# A nanobody against a Prevotella DUF2693 protein

The target is a DUF2693 domain-containing protein from Prevotella sp., possibly just one domain of it. The binding site spans helices, loops and strands, and mixes hydrophobic side chains with charged ones.

Target sequence: MMSKTISIQTDESRRMMSSWTLELANWLMSEKDMTRREAFLKAHLVRRLLDGLGQGVVVFQYRKENGEIRQARGTLCPGVSEDFDHYEYKRDDSDAFSCADERGVYVYFDLDRRAFRSFAAWRLVEVITEN

Starting nanobody: QVQLVESGGGLVQAGGSLRLSCAASGFTISDSTAHWYRQAPGKEREWVAAINSGGDSTHYADSVKGRFTISRDNAKNTVYLQMNSLKPEDTAVYYCNVIDLYSLSGKNFYWGQGTQVTVSS

Folding the sequences together gives this model.
């Protein structure tokens, strides 16, 4: 009876985790030398951010390559910002997207800079607000 | 590997209708936001319509509201733009843009090659 209950809770927790989150966590463990706990917490945090960016505006923090913490206000949701909606995709957007072809690197539209920026999954620090 | 292919463009008389398709391969669009843009000769690329991943939230530029409808069929991995009551000023190359919110390969931002729509008076 009791082992059945424990097994059911464990199975439900594993089924609630998306395959996406598991794949990112495994990659973080393998490629960024994270512990299992760190990798799963980070993958969940990244997923929360990406969900929020698709639904509206998110304020979040990430560490830049030089170690500096950046707080960003961003979106990937159409209808939230004319700057995003009407963004002119220039041939010379290579700076904004050069890192986006690397695994674990994600772009977002930065509302304060009025341009696309990117962050690395392993450098995400905190998700502050979601709309 | 990842590809978006637009189709359904062509020449049509003012007042007519066209349905554009954007078929995705190499990833599943069910976790993506999708957009239509257009670019007329000598003009900047202009946003036309957007749809969220679930298909229950749609947004339109003022110039097309009431005439255009964006939709998606996730089982067919395809996004559509139904264009009714077409006007000569709708003449443009139409581009599909997809943002794969949860890309695991690094790149989450894709464009199609475009399909030409020409509306004659």
């Amino acid at each position: 009876m009791m082992s059945k209950t424990i097994s059911i809770q464990t199975d439900e927790s594993r089924r609630m985790m998306s395959s996406w989150t598991l794949e990112l966590a495994n990659w973080l463990m393998s490629e960024k030398d994270m512990t299992r706990r760190e990798a799963f917490l980070k993958a969940h945090l990244v997923r929360r951010l990406l969900d929020g960016l698709g639904q509206g505006v998110v304020v979040f923090q990430y560490r830049k390559e030089n170690g500096e913490i950046r707080q960003a206000r961003g979106t990937l949701c159409p209808g939230v910002s004319e700057d995003f909606d009407h963004y002119e995709y220039k041939r010379d957007d290579s700076d904004a997207f050069s890192c986006a072809d690397e695994r674990g690197v994600y772009v977002y539209f930065d509302l304060d800079r009025r341009a696309f920026r990117s962050f690395a999954a392993w450098r995400l620090v905190e998700v502050i607000t979601e709309n | 590997q990842v590809q978006l292919v637009e189709s359904g463009g062509g020449l049509v008389q003012a007042g007519g209708s066209l349905r554009l398709s954007c078929a995705a391969s190499g990833f599943t669009i069910s976790d993506s936001t999708a957009h239509w843009y257009r670019q007329a000769p000598g003009k900047e690329r202009e946003w036309v319509a957007a749809i969220n991943s679930g298909g229950d939230s749609t947004h339109y530029a003022d110039s097309v509201k009431g005439r255009f409808t964006i939709s998606r069929d996730n089982a067919k991995n395809t996004v559509y733009l139904q264009m009714n009551s077409l006007k000569p000023e709708d003449t443009a190359v139409y581009y599909c843009n997809v943002i794969d919110l949860y890309s695991l390969s690094g790149k989450n931002f894709y464009w199609g090659q475009g399909t030409q729509v020409t509306v004659s008076s």

All structures and binding effects here come from computation, so they are plausible estimates rather than measurements. Numbering runs sequentially along each chain, without an antibody numbering scheme. Each round mutates the current lead, the best nanobody so far, and compares the result with it.

## The CDR3 and CDR2 contacts

Round 1. What happens on mutating leucine 101 to isoleucine in CDR3?

Prediction: The mutation is expected to enhance affinity. Leucine lies against the target's Gly54 and Leu76, whereas isoleucine touches Leu50 and Leu76. Branching nearer the backbone may suit this hydrophobic patch. The binder's Ile99 also reaches target Phe116, and its Gly106 forms a backbone hydrogen bond with target Glu102. This design becomes the current lead.

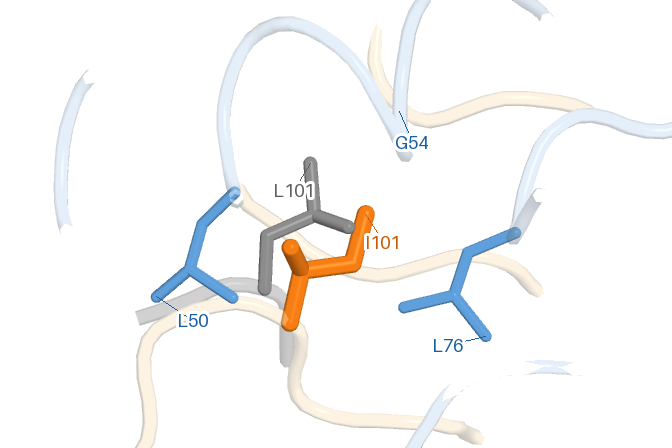
Leucine 101 to isoleucine beside Leu50, Gly54 and Leu76, with the old side chain gray, the new one orange and the target's residues blue. The close-ups each come from a single predicted structure, whose polar contacts are dashed; some don't hold up in repeat predictions, and the text doesn't count them.

Round 2. What about histidine 59 to glutamine in CDR2, together with leucine 104 to valine in CDR3?

Prediction: The pair brings a large predicted loss. Glutamine stays against the target's Gly79 but gives up histidine's packing and hydrogen bond with Pro78. The shorter valine keeps target Trp20, loses Glu23 and Leu24, and trades a backbone bond to Arg103 for one to Gly104. Either mutation could be responsible, and neither is kept.

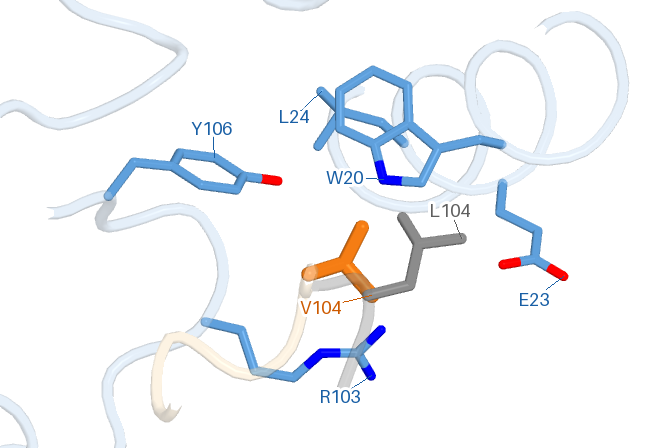
Leucine 104 to valine near target Trp20, Glu23, Leu24 and Arg103.

Round 3. How does asparagine 108 to phenylalanine in CDR3 fare?

Prediction: It should be tolerated, with affinity about unchanged. Asparagine touches the target's Val107 and hydrogen-bonds to the Val105 backbone. The ring cannot make that bond but spreads over Ala100, Val105, Tyr106 and Val107, perhaps compensating. The current lead stands.

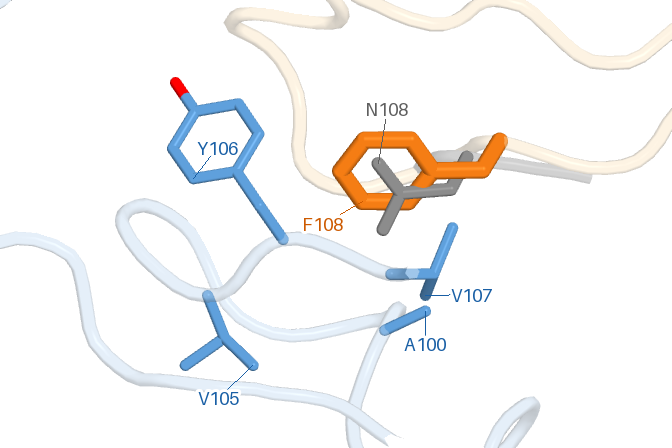
Asparagine 108 to phenylalanine beside target Ala100, Val105, Tyr106 and Val107.

Round 4. What follows from asparagine 52 to histidine in CDR2?

Prediction: Affinity is expected to fall sharply. Asparagine only grazes the target's Pro78, while histidine touches Cys77 and bonds to the Gly54 backbone. The nanobody shifts, and its Tyr37, Trp47 and His59 lose hydrogen bonds to the target backbone. The ring may be too bulky for the original pose, and asparagine stays.

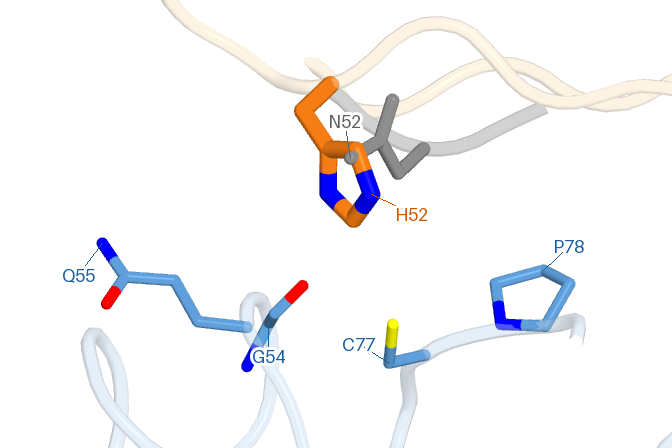
Asparagine 52 to histidine near target Gly54, Cys77 and Pro78.

## The surface around target Leu76 and Pro78

Round 5. What is the effect of isoleucine 101 to proline?

Prediction: This is predicted to be very damaging. Firm packing on the target's Leu50 and Leu76 fades to glancing contact, and the binder's Leu104 and Gly106 lose backbone bonds. Proline has less reach and constrains the backbone, which may distort CDR3. The mutation is dropped.

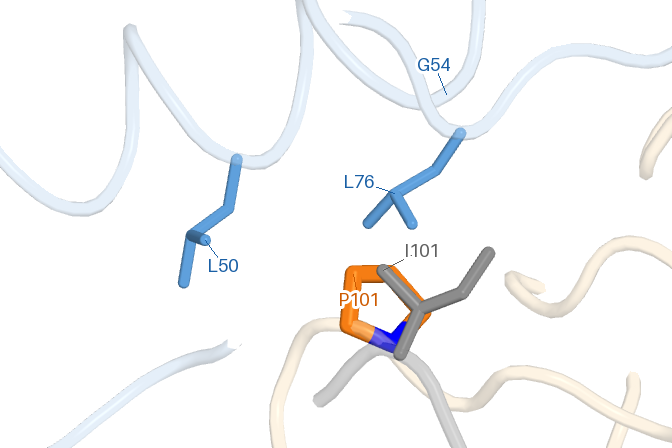
Isoleucine 101 to proline beside target Leu50, Gly54 and Leu76.

Round 6. What does isoleucine 99 to valine do in CDR3?

Prediction: A large loss of affinity is expected. Isoleucine meets the target's Leu76, Phe84 and Phe116, but valine, one carbon smaller, only brushes Leu76. It probably leaves this hydrophobic pocket underfilled, and isoleucine remains.

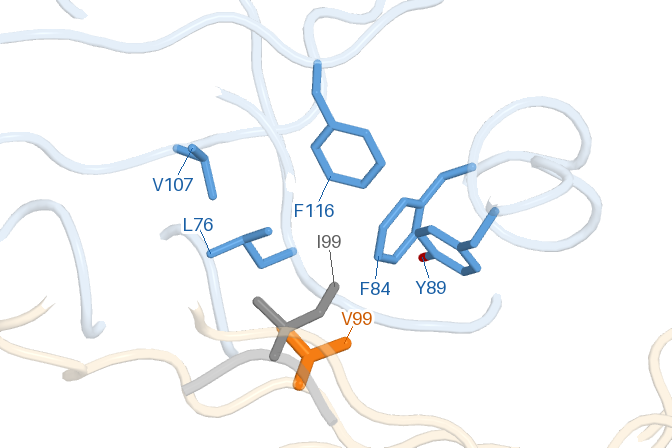
Isoleucine 99 to valine among target Leu76, Phe84 and Phe116.

Round 7. And threonine 33 to valine in CDR1?

Prediction: The mutation is predicted to be advantageous. Both residues rest on the target's Pro78, but valine replaces a hydroxyl with a methyl group, plausibly a better partner for the nonpolar ring. The binder's Asn52 now packs on Pro78 too, although its Phe109 leaves target Tyr89. Val33 joins Ile101 in the current lead.

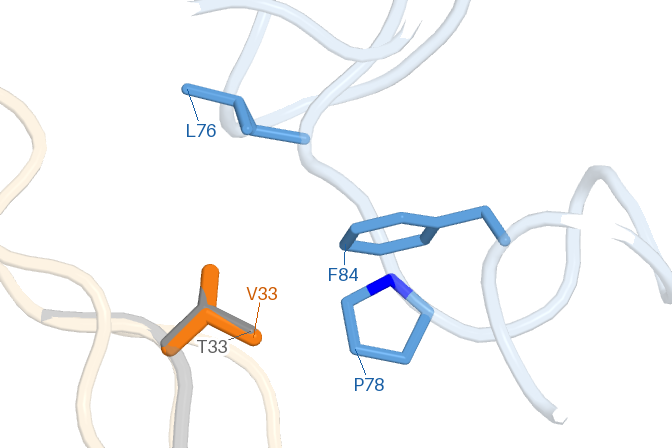
Threonine 33 to valine near target Leu76, Pro78 and Phe84.

Round 8. How does the pocket respond to isoleucine 99 to leucine?

Prediction: The mutation is expected to reduce affinity greatly. Leucine keeps the target's Leu76 but misses Phe84 and Phe116. The two side chains are the same size, so shape appears to matter as well as volume. Ile99 is retained.

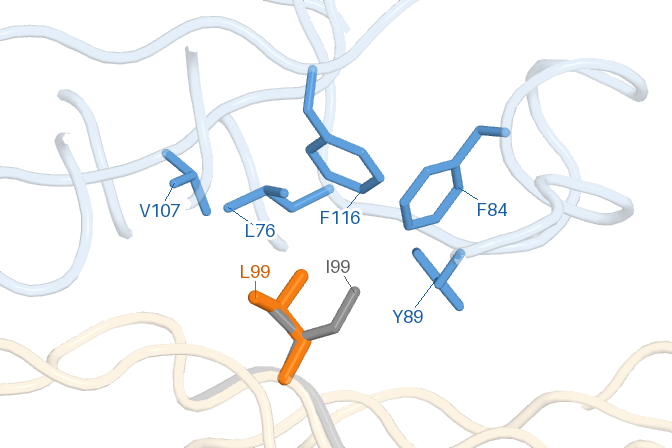
Isoleucine 99 to leucine among target Leu76, Phe84 and Phe116.

Round 9. With Val33 present, what comes of isoleucine 101 to leucine?

Prediction: Restoring the starting residue gives a large predicted loss. Contact moves from the target's Leu50 back to Gly54, while Leu76 is kept. The binder's Trp47 loses its bond to the target's Asp85 backbone, and its Tyr37 switches from Tyr87 to Asp85. This supports the inference that isoleucine fits better, and it stays.

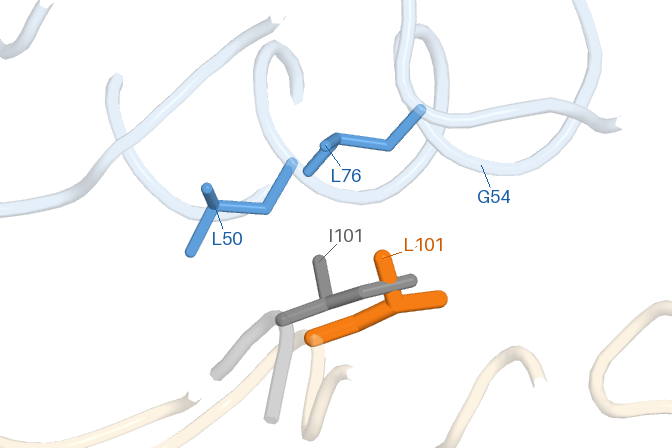
Isoleucine 101 to leucine beside target Leu50, Gly54 and Leu76.

## The CDR3 tip and the target's helices

Round 10. What results from tyrosine 102 to lysine?

Prediction: It is predicted to be highly damaging. Tyrosine packs against the target's Trp20, Arg47, Leu50 and Asp51, with hydrogen bonds to Trp20 and Asp51. Lysine touches Arg47 and forms a salt bridge with Asp51, while the binder's Ser103, Leu104 and Gly106 lose backbone bonds. The charge pair apparently cannot replace the ring, so tyrosine stays.

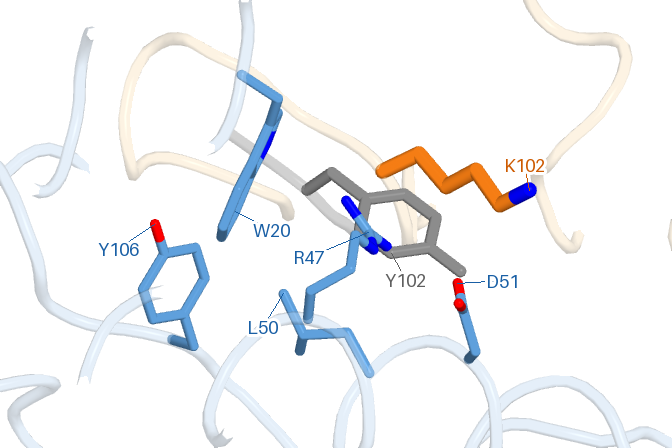
Tyrosine 102 to lysine among target Trp20, Arg47, Leu50 and Asp51.

Round 11. What about aspartate 31 to glycine in CDR1, with serine 105 to glutamine in CDR3?

Prediction: Little change in affinity is expected. Position 31 has no lasting target contact either way, and glutamine loses only serine's faint touch on target Arg103. The binder's Asn97 and Phe109 pick up target Tyr89. Both mutated positions seem peripheral, and the current lead is unchanged.

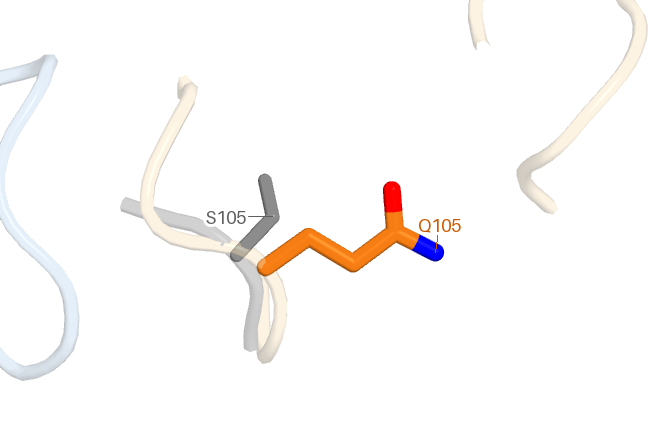
Serine 105 to glutamine, with no target residue close enough to be drawn.

Round 12. What is the outcome of leucine 104 to serine?

Prediction: A steep drop in affinity is predicted. Leucine lies against the target's Trp20 and Glu23 and makes a backbone bond with Arg103. The small, polar serine holds no stable contact, and the binder's Ser103 and Gly106 lose backbone bonds. Leucine probably helps anchor the loop tip, and it is kept.

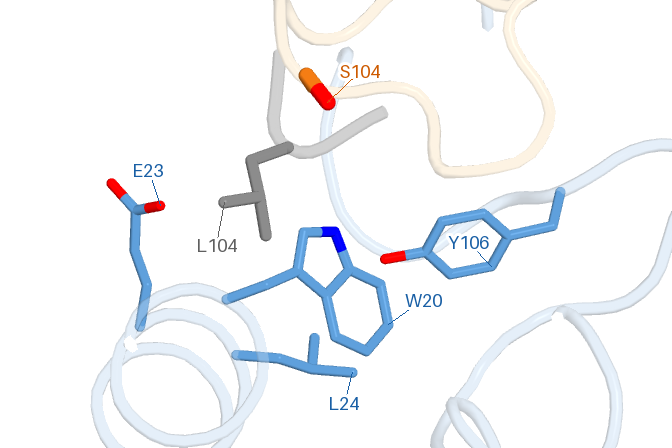
Leucine 104 to serine near target Trp20, Glu23 and Leu24.

Round 13. How does tyrosine 102 to glutamine compare?

Prediction: This too is a large predicted loss. The complex cannot be modelled with confidence, so glutamine's contacts are unknown. Together with the lysine result, this suggests that a flexible polar chain is a poor substitute for tyrosine's ring against the target's Trp20 and Leu50. The mutation is discarded.

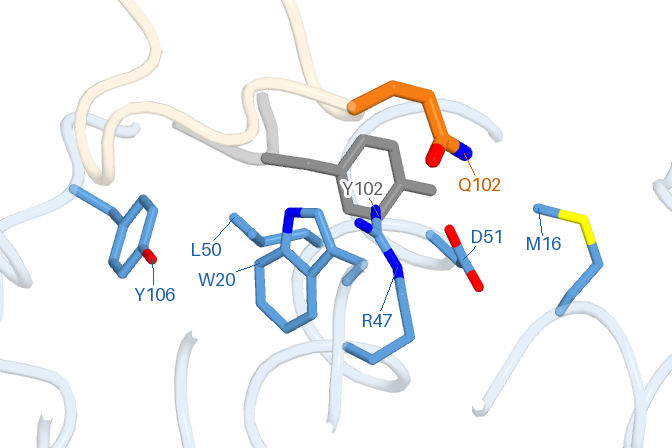
Tyrosine 102 to glutamine near target Trp20, Arg47, Leu50 and Asp51.

## CDR3 against the target's aromatic residues and strands

Round 14. What does isoleucine 99 to valine do now that Val33 is in place?

Prediction: It is again expected to reduce affinity substantially. Valine packs on the target's Leu76 but reaches neither Phe84 nor Phe116, and the binder's Phe109 loses target Val107. The pocket seems to prefer isoleucine in both backgrounds, and the current lead holds.

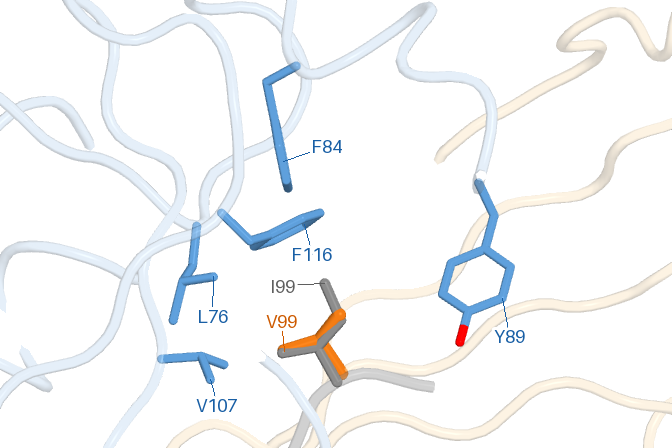
Isoleucine 99 to valine near target Leu76, Phe84, Val107 and Phe116.

Round 15. What happens with leucine 104 to phenylalanine?

Prediction: The mutation is predicted to be severely damaging. The ring touches the target's Glu23, Leu24 and Trp27, but abandons Trp20 and the backbone bond to Arg103. Hydrophobicity alone seems insufficient, with the larger side chain settling in a different place. Leu104 stays.

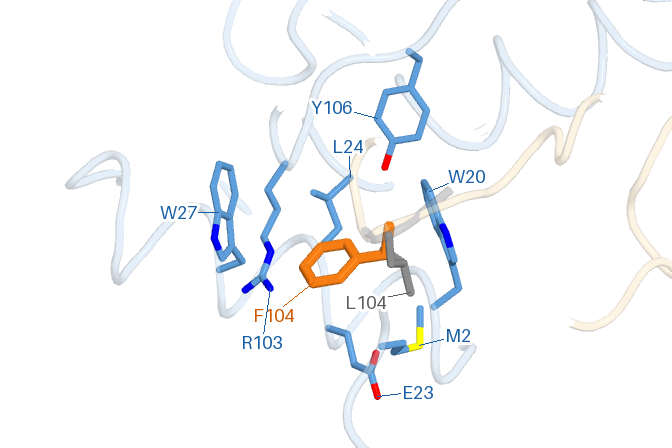
Leucine 104 to phenylalanine near target Trp20, Glu23, Leu24 and Trp27.

Round 16. What is the effect of phenylalanine 109 to valine in CDR3?

Prediction: This brings a predicted loss, though a more moderate one. Phenylalanine contacts the target's Phe97, Val107 and Phe116, whereas valine keeps only Phe97. It is probably too short to span this hydrophobic cluster, and it is not adopted.

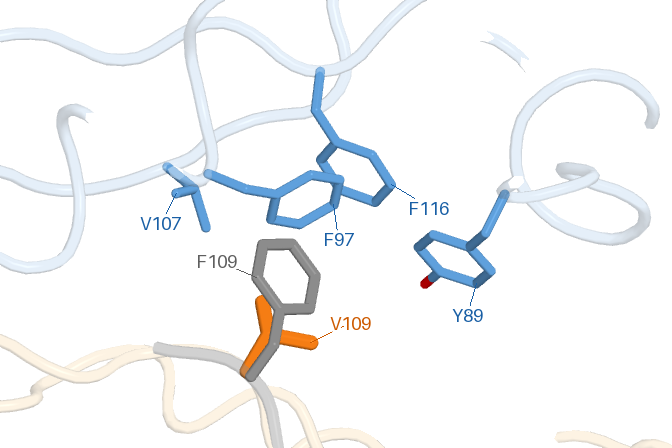
Phenylalanine 109 to valine among target Tyr89, Phe97, Val107 and Phe116.

Round 17. What comes of aspartate 31 to phenylalanine, together with asparagine 108 to histidine?

Prediction: The pair is expected to enhance affinity. Position 31 still makes no lasting target contact. In the current lead Asn108 touches only the target's Val107, and histidine adds packing on Tyr106 and a hydrogen bond to the Val105 backbone. The binder's Tyr102 also gains a bond to the target's Asp51 backbone, while its Gly106 loses the one to Glu102. A ring that can hydrogen-bond may suit this strand, but neither mutation is tested alone, so the credit cannot be divided. Both are carried forward.

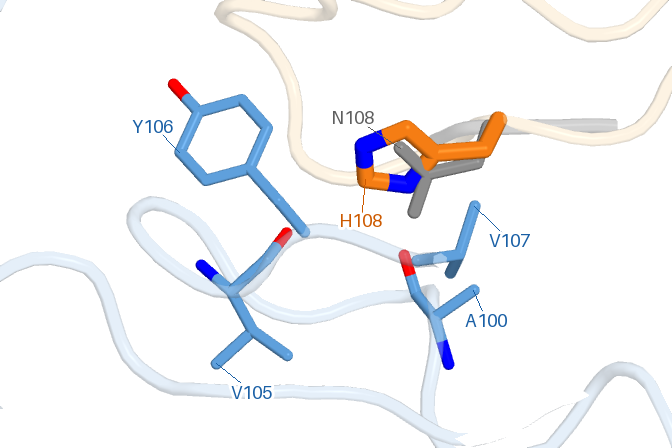
Asparagine 108 to histidine beside target Ala100, Val105, Tyr106 and Val107.

## The resulting complex

The round 17 design is the best overall. It differs from the start at Phe31, Val33, Ile101 and His108, has a confidently modelled interface, and is predicted to bind much more strongly.

Final nanobody: QVQLVESGGGLVQAGGSLRLSCAASGFTISFSVAHWYRQAPGKEREWVAAINSGGDSTHYADSVKGRFTISRDNAKNTVYLQMNSLKPEDTAVYYCNVIDIYSLSGKHFYWGQGTQVTVSS

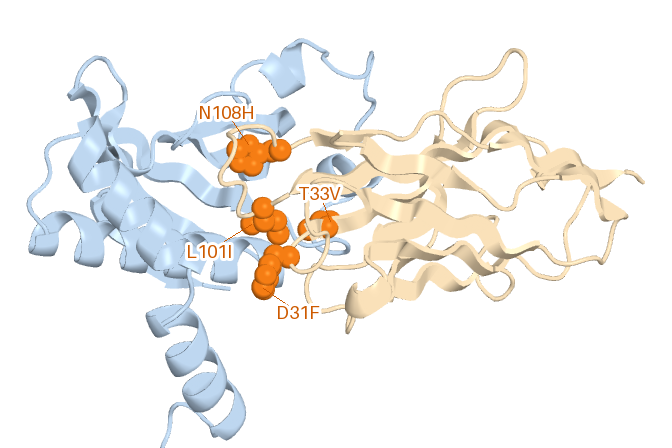
The whole final complex, with the target pale blue, the binder pale orange and the side chains that differ from the start as orange spheres.

## What this target wants from a binder

The predictions favor a CDR3 whose hydrophobic side chains match the surface closely. Ile99 fits among the target's Leu76, Phe84 and Phe116, and Ile101 bridges its Leu50 and Leu76. Tyr102 supplies a ring for target Trp20 and Leu50 and hydrogen bonding for Asp51. Position 104 does best with a mid-sized leucine against target Trp20, and position 109 with a large aromatic residue near target Val107 and Phe116.

Around the target's Pro78, the models prefer nonpolar Val33 and compact Asn52, with His59 bonding to the target backbone. The framework's Tyr37, Trp47 and Trp111 cover the target stretch from Asp85 to Tyr89. Positions 31, 105 and 108 appear more permissive, with His108 offering both packing and a hydrogen bond.

The predictions argue against shrinking the hydrophobic anchors, using leucine at 99 or 101 or proline at 101, replacing Tyr102 with a flexible polar chain, and adding a ring at 52 or 104. A new salt bridge or hydrogen bond does not appear to repay the loss of a good fit.